This design problem concerns an anti-sigma factor antagonist from Spirochaetota, and the binder is a small protein of 93 residues.

Target sequence: MKYVLEEGKGSVTIKIEEELLNTQNSEELKTILNELYIKGNRQIEMDLSRVKATNSSGIGKILFFYKKLSEEGGSLKIKAISKDLKETFKLLRLDKLFNL

Starting binder sequence: SFYFVELFLYYEEVKPQTSDPKEILEYLAKRLDQLVKKEDPNNRAYLKDGKIVLEIYEPDYSEKEKAALKAQYEAEGEDFQEIQGVPFEIIVN

In silico complex, binder last:
Amino acid sequence: MKYVLEEGKGSVTIKIEEELLNTQNSEELKTILNELYIKGNRQIEMDLSRVKATNSSGIGKILFFYKKLSEEGGSLKIKAISKDLKETFKLLRLDKLFNL
Amino acid sequence: SFYFVELFLYYEEVKPQTSDPKEILEYLAKRLDQLVKKEDPNNRAYLKDGKIVLEIYEPDYSEKEKAALKAQYEAEGEDFQEIQGVPFEIIVN
């Protein structure tokens, strides 16, 4: 999976450089997020502006890590999102959860 | 099909209303059955041996496509189990 990590002020941003977040690269995303978590990151931001489509595996991984970080006083925020993917989040009633 | 995402949101809604693990599994199985039947009336979900069984009917899928879908839902069910403690079995027909 193509991605870029950017260090911020007390946070790390992962930018997904894929147009499709499918079942296979969603597992890769879980691995990358787990590695960030193991390194001690608790404030993680996602840039999904290049992601045009996904499936339940992709959204599930995002939701899983949102819950995991939230339970430890951290956060998973969506910094940017494409119009098409934002509509998917709205249909699933995830837009308010992520302040979209 | 976003069954496990919808089920996750439903579980967060019902979790504060009961602490009985058997009752929670019954609610989740019933809800999942409703969700999958909206897509195809031949889909079903039910409790068996302390697991929620999800049966998806995709007669037009190749065996490779069925195996891929099964693996996808197995991974999603494993994530759900890791977070919420609810075990799943996936069948794609």

Every structure, contact and ranking discussed here comes from computation, and none of it has been measured in a laboratory.

Step 1 makes one edit to the starting design, which is the first incumbent: Q84N, in helix 3 of the binder. The edited design is more likely to bind, by the model, and it becomes the new incumbent. In the old design, Q84 has no steady contact with the target. The shorter N84 forms a hydrogen bond with the target's K67, and its neighbor I83 now also rests against the target's K68. Asparagine keeps the same polar amide group on a shorter chain, so a plausible reading is that the gain comes from placing that group within reach of a lysine.

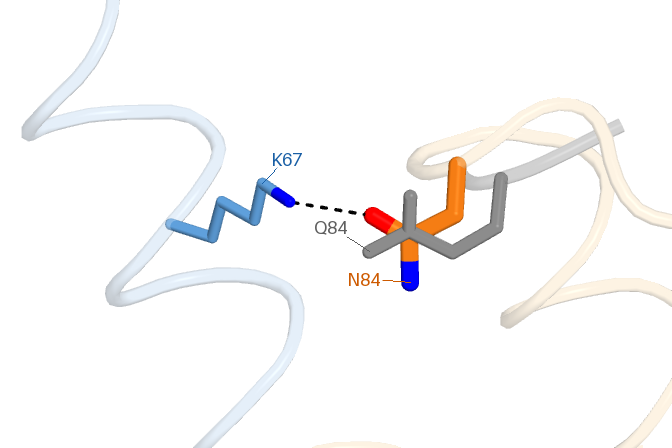
Close-up of Q84N with the target's K67, showing the old side chain in gray, the new one in orange and the target's residue in blue. These views use one predicted model apiece and draw its polar contacts as dashes; the description keeps to bonds found in a majority of the models.

Step 2 tries E76A, also in helix 3. Predicted affinity is about the same as the incumbent's, so the edit is not carried forward. E76 hydrogen-bonds to the target's S56 and S57, including the backbone of S57, and lies against both serines. Alanine has no polar group to offer, and A76 keeps only a slight touch on S56. Q72 loses its hydrogen bond to S56 as well, while D79 gains contact with the target's G60. On contacts alone one would expect a penalty, and the contacts do not explain why none appears.

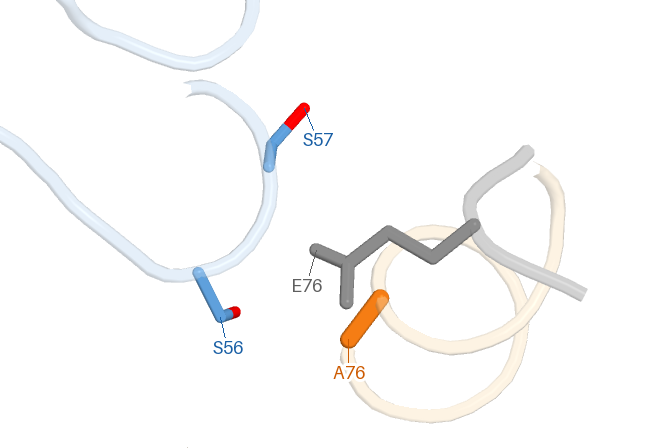
Close-up of E76A with the target's S56 and S57.

Step 3 tries D79K, again in helix 3. The variant is expected to be a much weaker binder, and the incumbent stays. D79 forms salt bridges with the target's K30 and K61 and packs against K61. With K79 in its place, the model settles on no reliable placement, so the new contacts cannot be read. The likely reason is charge: the edit puts a positive side chain where the target already presents positive ones, turning attraction into repulsion.

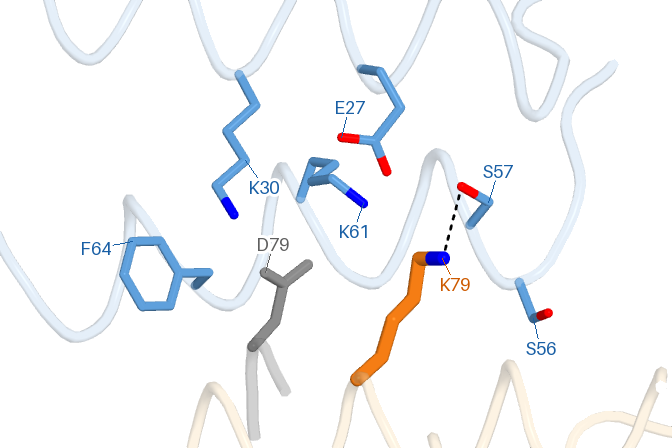
Close-up of D79K with the target's E27, K30, S56, S57, K61 and F64.

Step 4 combines E6L and E12L in helix 1 with E82Y in helix 3. The triple variant comes out far behind in the prediction and is dropped. In the incumbent, E12 forms a salt bridge with the target's K67 and E82 forms one with K30, while E6 makes only slight contact with L92. Afterwards L6 still grazes L92, L12 grazes L97 instead of holding K67, and Y82 has no steady partner. The whole binder shifts on the target, and Q72 and E76 lose hydrogen bonds to the serines. Three negative charges leave a surface rich in lysine, which probably contributes, but the step cannot say which edit costs most.

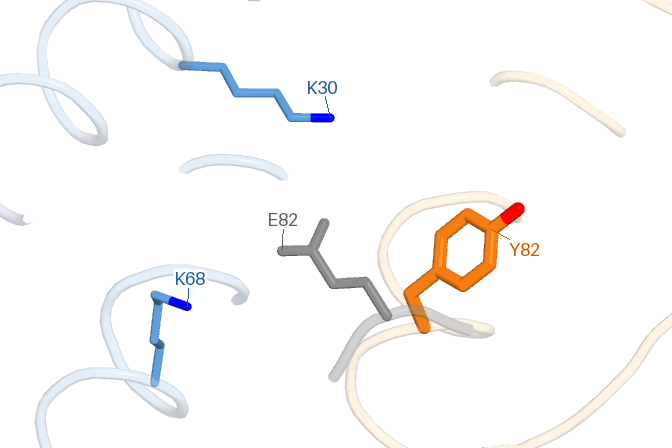
Close-up of E82Y with the target's K30 and K68.

Step 5 exchanges side chains at three positions: L9I in helix 1, and D79L and I83L in helix 3. By the score this variant is inferior to the incumbent, which stays in place. I9 still packs on the target's L94, as L9 does. L83 keeps F64 and K67 but loses K68. At position 79 the change is larger: L79 lies against K61 and F64, but the salt bridges to K30 and K61 are gone. Hydrogen bonds from Q72 and E76 to the serine region also weaken. Losing the charge at 79 is a reasonable suspect, since leucine cannot pair with lysine, but the three edits are not separated here.

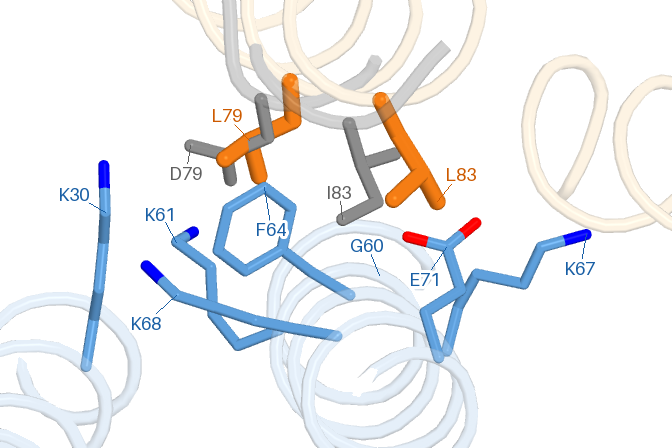
Close-up of I83L and D79L with the target's K30, G60, K61, F64, K67, K68 and E71.

Step 6 brings four edits together: L9S and K15Q in helix 1, E76N and E82D in helix 3. The result is much less likely to bind, by the model, and the incumbent holds. Before the change, L9 packs on the target's L94, E76 bonds to S56 and S57, E82 pairs with K30, and K15 sits near K67, a like charge. Afterwards no trustworthy placement emerges, so no new contact can be described. Serine is small and polar where leucine met a greasy partner, which may be part of the loss; the share of each edit remains unknown.

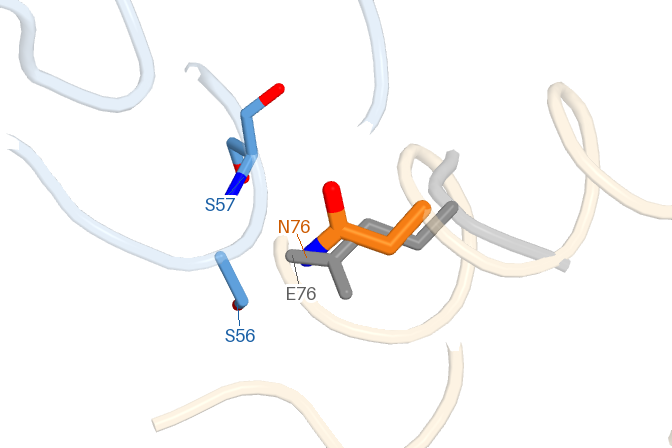
Close-up of E76N with the target's S56 and S57, the variant being laid onto the earlier design's pose.

Step 7 returns to a single position with D79E. The variant is expected to be a weaker binder than the incumbent, so D79 is kept. E79 still forms salt bridges with the target's K30 and K61 and still packs on K61, but it also comes close to E27, a like charge. Other contacts loosen: the backbone of S1 and the side chain of Q72 lose their hydrogen bonds to S56, and E76 no longer packs there. The charge is unchanged and only the length differs, so the longer side chain probably fits this spot less well.

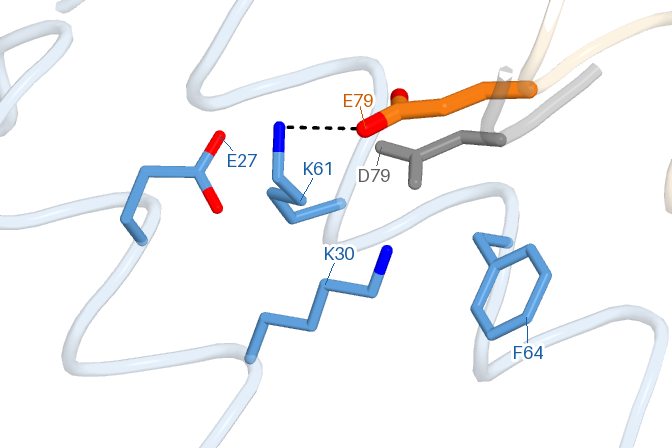
Close-up of D79E with the target's E27, K30, K61 and F64.

Step 8 joins E39D in helix 2 with A67E and Q72E in helix 3. This set comes out ahead in the prediction, and all three edits pass into the new incumbent. Neither D39 nor E67 has a steady target contact, and neither did the residues they replace. Q72 packs on the target's T23 and hydrogen-bonds to S56; E72 hydrogen-bonds to T23 instead. E76 also loses its bond to S57. The visible contacts therefore do not account for the gain, and with three edits made at once, none can be singled out.

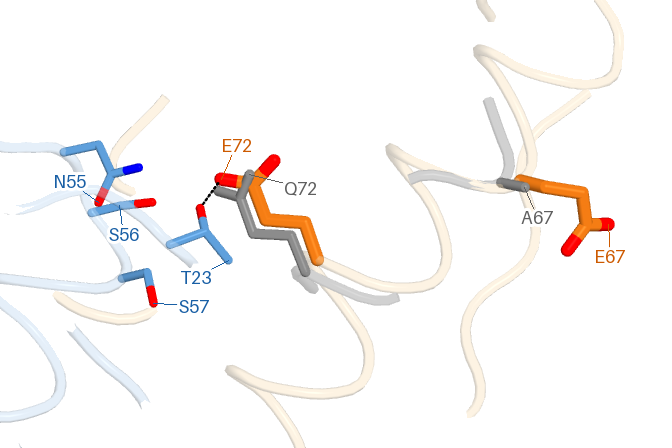
Close-up of Q72E and A67E with the target's T23, N55, S56 and S57.

Step 9 tries F4L, in helix 1. Predicted affinity is lower, and the edit is not kept. F4 makes only faint contact with the target's F64, and L4 has no steady contact at all. I83 also gives up its contact with K68. Because F4 touches the target so little, the loss may come mostly from within the binder, where a smaller side chain could fill its space less well; the contacts cannot confirm this.

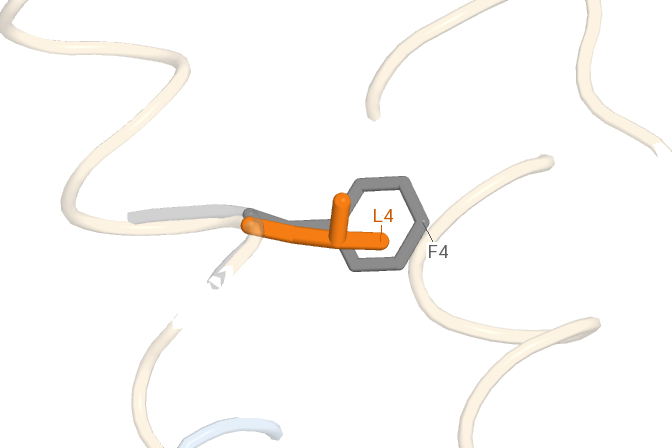
Close-up of F4L, where no target residue is close enough to be drawn.

Step 10 tries I83D, in helix 3. The variant ranks as a far weaker binder in the prediction, and the incumbent remains. I83 packs on the target's F64, K67 and K68. D83 touches only F64, and no salt bridge to either lysine appears, even though the charges are opposite. Nearby, D79 loses its own contact with F64. A likely reason is that a small charged group is a poor partner for the aromatic ring of F64, where isoleucine offers a greasy surface.

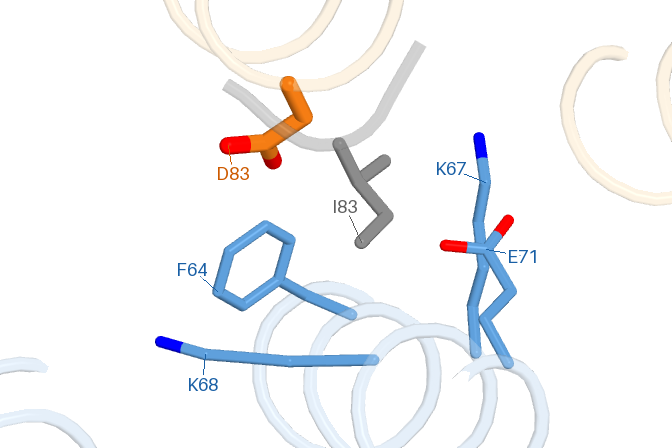
Close-up of I83D with the target's F64, K67, K68 and E71.

Step 11 tries F2L, in the loop that leads into helix 1. The model expects this variant to bind much more weakly, so F2 stays. F2 packs on the target's N55, S56, I59 and L92. L2 keeps S56 and L92 but loses N55 and I59, and I83 again lets go of K68. Leucine is greasy too, so the difference is probably one of size and shape: the broad aromatic ring covers more of this patch than leucine can.

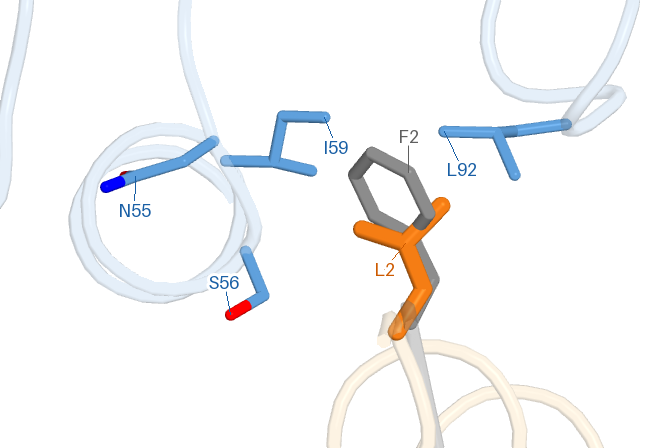
Close-up of F2L with the target's N55, S56, I59 and L92.

Step 12 tries E82L, in helix 3. The edited design is less likely to bind, by the model, and is set aside. E82 forms a salt bridge with the target's K30, whereas L82 has no steady contact with the target. This is a clean single edit, and the simplest inference is that a negative charge is useful beside K30 and that a greasy side chain finds nothing to replace it.

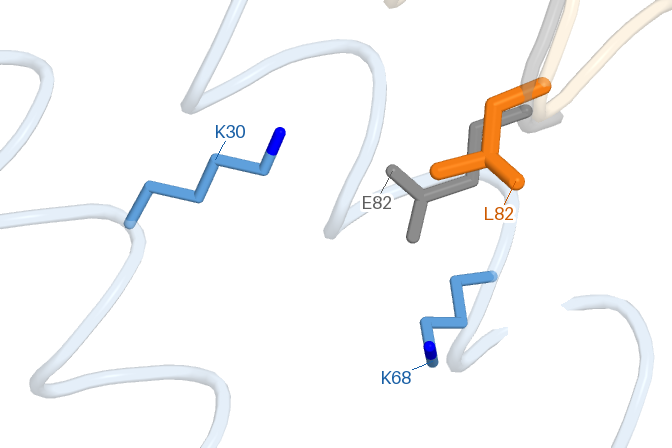
Close-up of E82L with the target's K30 and K68.

Step 13 makes four edits: F4N and E12D in helix 1, F80Y and E82G in helix 3. Together they put the variant far behind the incumbent in predicted affinity, and none is kept. N4 gains a side-chain hydrogen bond to the backbone of the target's S56. Against that, D12 no longer reaches K67, Y80 loses the contact F80 had with F64, and G82 has no charge to pair with K30. The binder shifts, and D79 loses its salt bridge with K30 too. Fewer charge pairs with lysine is the likeliest common thread, though no single edit can be blamed.

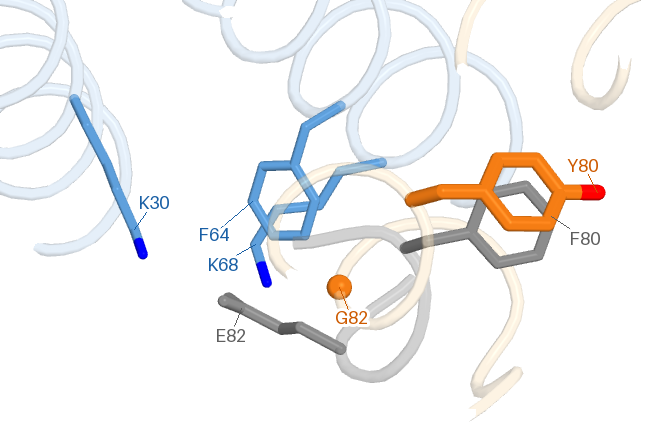
Close-up of E82G and F80Y with the target's K30, F64 and K68.

Step 14 combines L9V in helix 1 with E72D, E76L and D79S in helix 3. By the score this variant is greatly inferior, and the incumbent stays. V9 still packs on the target's L94. D72 loses the hydrogen bond to T23, L76 only brushes S56 and S57, and S79 has no steady contact where D79 had paired with K30 and K61. E82 loses its salt bridge with K30 as well, and a new one between E13 and R93 does not make up for it. Serine has no charge to offer the lysines, which probably matters, but the edits come as a group.

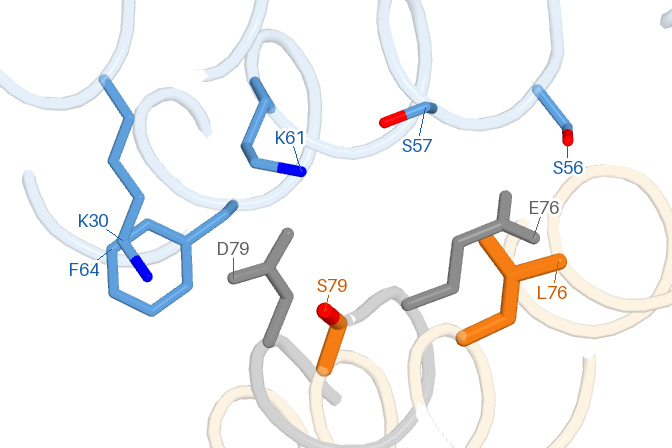
Close-up of D79S and E76L with the target's K30, S56, S57, K61 and F64.

Step 15 puts together F2Q in the loop, E12M in helix 1 and E76N in helix 3. The variant is predicted to bind far more weakly than the incumbent, and it is discarded. In the incumbent, F2 covers N55, S56, I59 and L92, E12 packs on and pairs with K67, and E76 bonds to S56. The model gives no dependable placement for the new version, so its contacts stay unknown. Polar glutamine is an unlikely match for the greasy side chains of I59 and L92, but the other two edits may contribute as much.

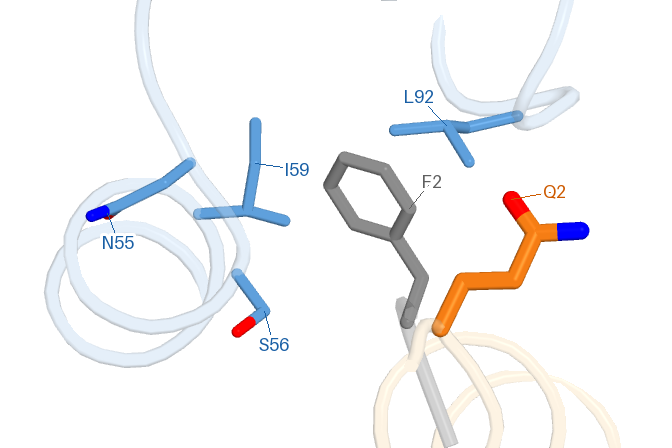
Close-up of F2Q with the target's N55, S56, I59 and L92.

Step 16 tests E76Q alone. Predicted affinity is much lower, and E76 is retained. Q76 still packs on the target's S56 but loses the hydrogen bond that E76 makes there. Glutamine is nearly the same size as glutamate and differs mainly in lacking the charge, so the charge may be what counts. Yet A76 lacks it too and ranks level in step 2, against an incumbent with different residues at 39, 67 and 72. The contacts do not resolve this.

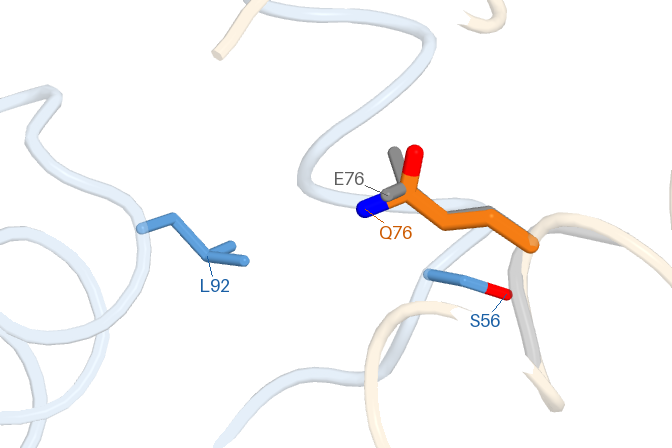
Close-up of E76Q with the target's S56 and L92, the old binder being laid onto the new pose.

Step 17 makes four edits: F8Y and Q17I in helix 1, E72Q and I83L in helix 3. The combination is expected to be a stronger binder, and it becomes the incumbent. Y8 keeps its packing on the target's L63 and K67 but loses F64. I17, like Q17, has no steady target contact. Q72, the residue of the starting design, again bonds to both T23 and S56 and packs on T23. L83 holds the same partners as I83: F64, K67 and K68. E76 regains a bond to S57. More polar contact around the serines fits the gain, but no edit is isolated.

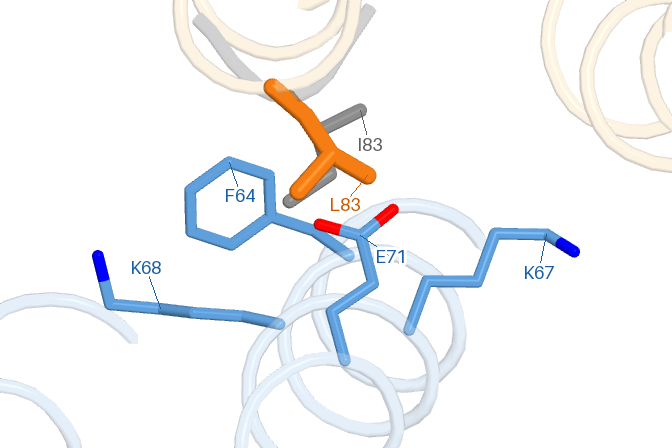
Close-up of I83L with the target's F64, K67, K68 and E71.

Step 18 combines E12Q in helix 1 with E76I and E82T in helix 3. The variant falls far behind in the prediction, and the incumbent stands. There, E12 pairs with the target's K67, E82 with K30 and K68, and E76 bonds to S56 and S57. The new version has no reliable placement, so its contacts cannot be compared. All three edits remove a negative charge facing a positively charged surface, a plausible cause that the step cannot divide among them.

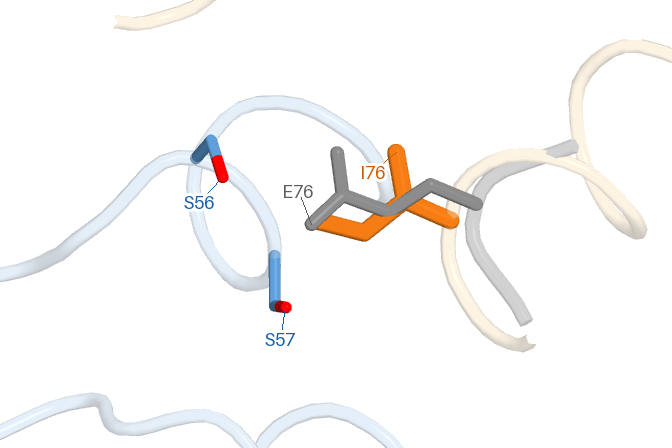
Close-up of E76I with the target's S56 and S57, the variant being laid onto the earlier design's pose.

The best design overall is therefore the one from step 17. It differs from the start by F8Y, Q17I, E39D, A67E, I83L and Q84N, and it is predicted to be a far stronger binder than the starting design.

Final binder sequence: SFYFVELYLYYEEVKPITSDPKEILEYLAKRLDQLVKKDDPNNRAYLKDGKIVLEIYEPDYSEKEKEALKAQYEAEGEDFQELNGVPFEIIVN

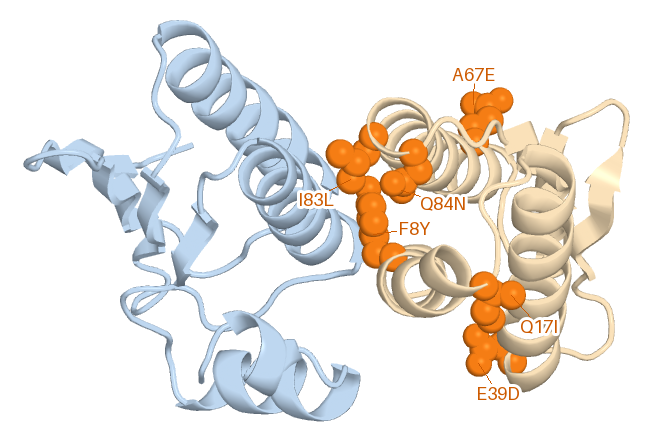
The whole final complex, with the target in pale blue, the binder in pale orange and the side chains that differ from the start as orange spheres.

What does this target want from a binder? Above all, the predictions favor negative charge opposite its lysines. Position 79 is the clearest case: aspartate pairs with K30 and K61, lysine there ranks far worse, and even glutamate ranks worse, so both charge and length seem to matter. At 82, glutamate facing K30 and K68 is favored over leucine, and the other replacements tried there lose only in groups. Glutamate at 12, facing K67, is probably useful too, but it is never tested alone.

The second need is a greasy surface in the right places. Position 2 favors phenylalanine over N55, S56, I59 and L92, and leucine is too small a substitute. Position 83 favors a greasy side chain against F64, K67 and K68: aspartate does badly, while leucine appears in both a losing and a winning group, so the choice between leucine and isoleucine stays open. Leucine at 9 meets L94, but its replacements are never isolated. Phenylalanine at 4 is worth keeping although it hardly touches the target.

The third need is polar contact around T23, S56 and S57. Position 72 appears with glutamine or glutamate in designs that advance, so neither is clearly preferred. Glutamate at 76 is the cautious choice, since glutamine ranks far worse, though the level result for alanine leaves the reason unsettled. Asparagine at 84, near K67, is supported by a single clean edit.

The things to avoid, by these predictions, are positive charge at 79, small or polar side chains at 2, charge at 83, and trading away several of the acidic residues at once.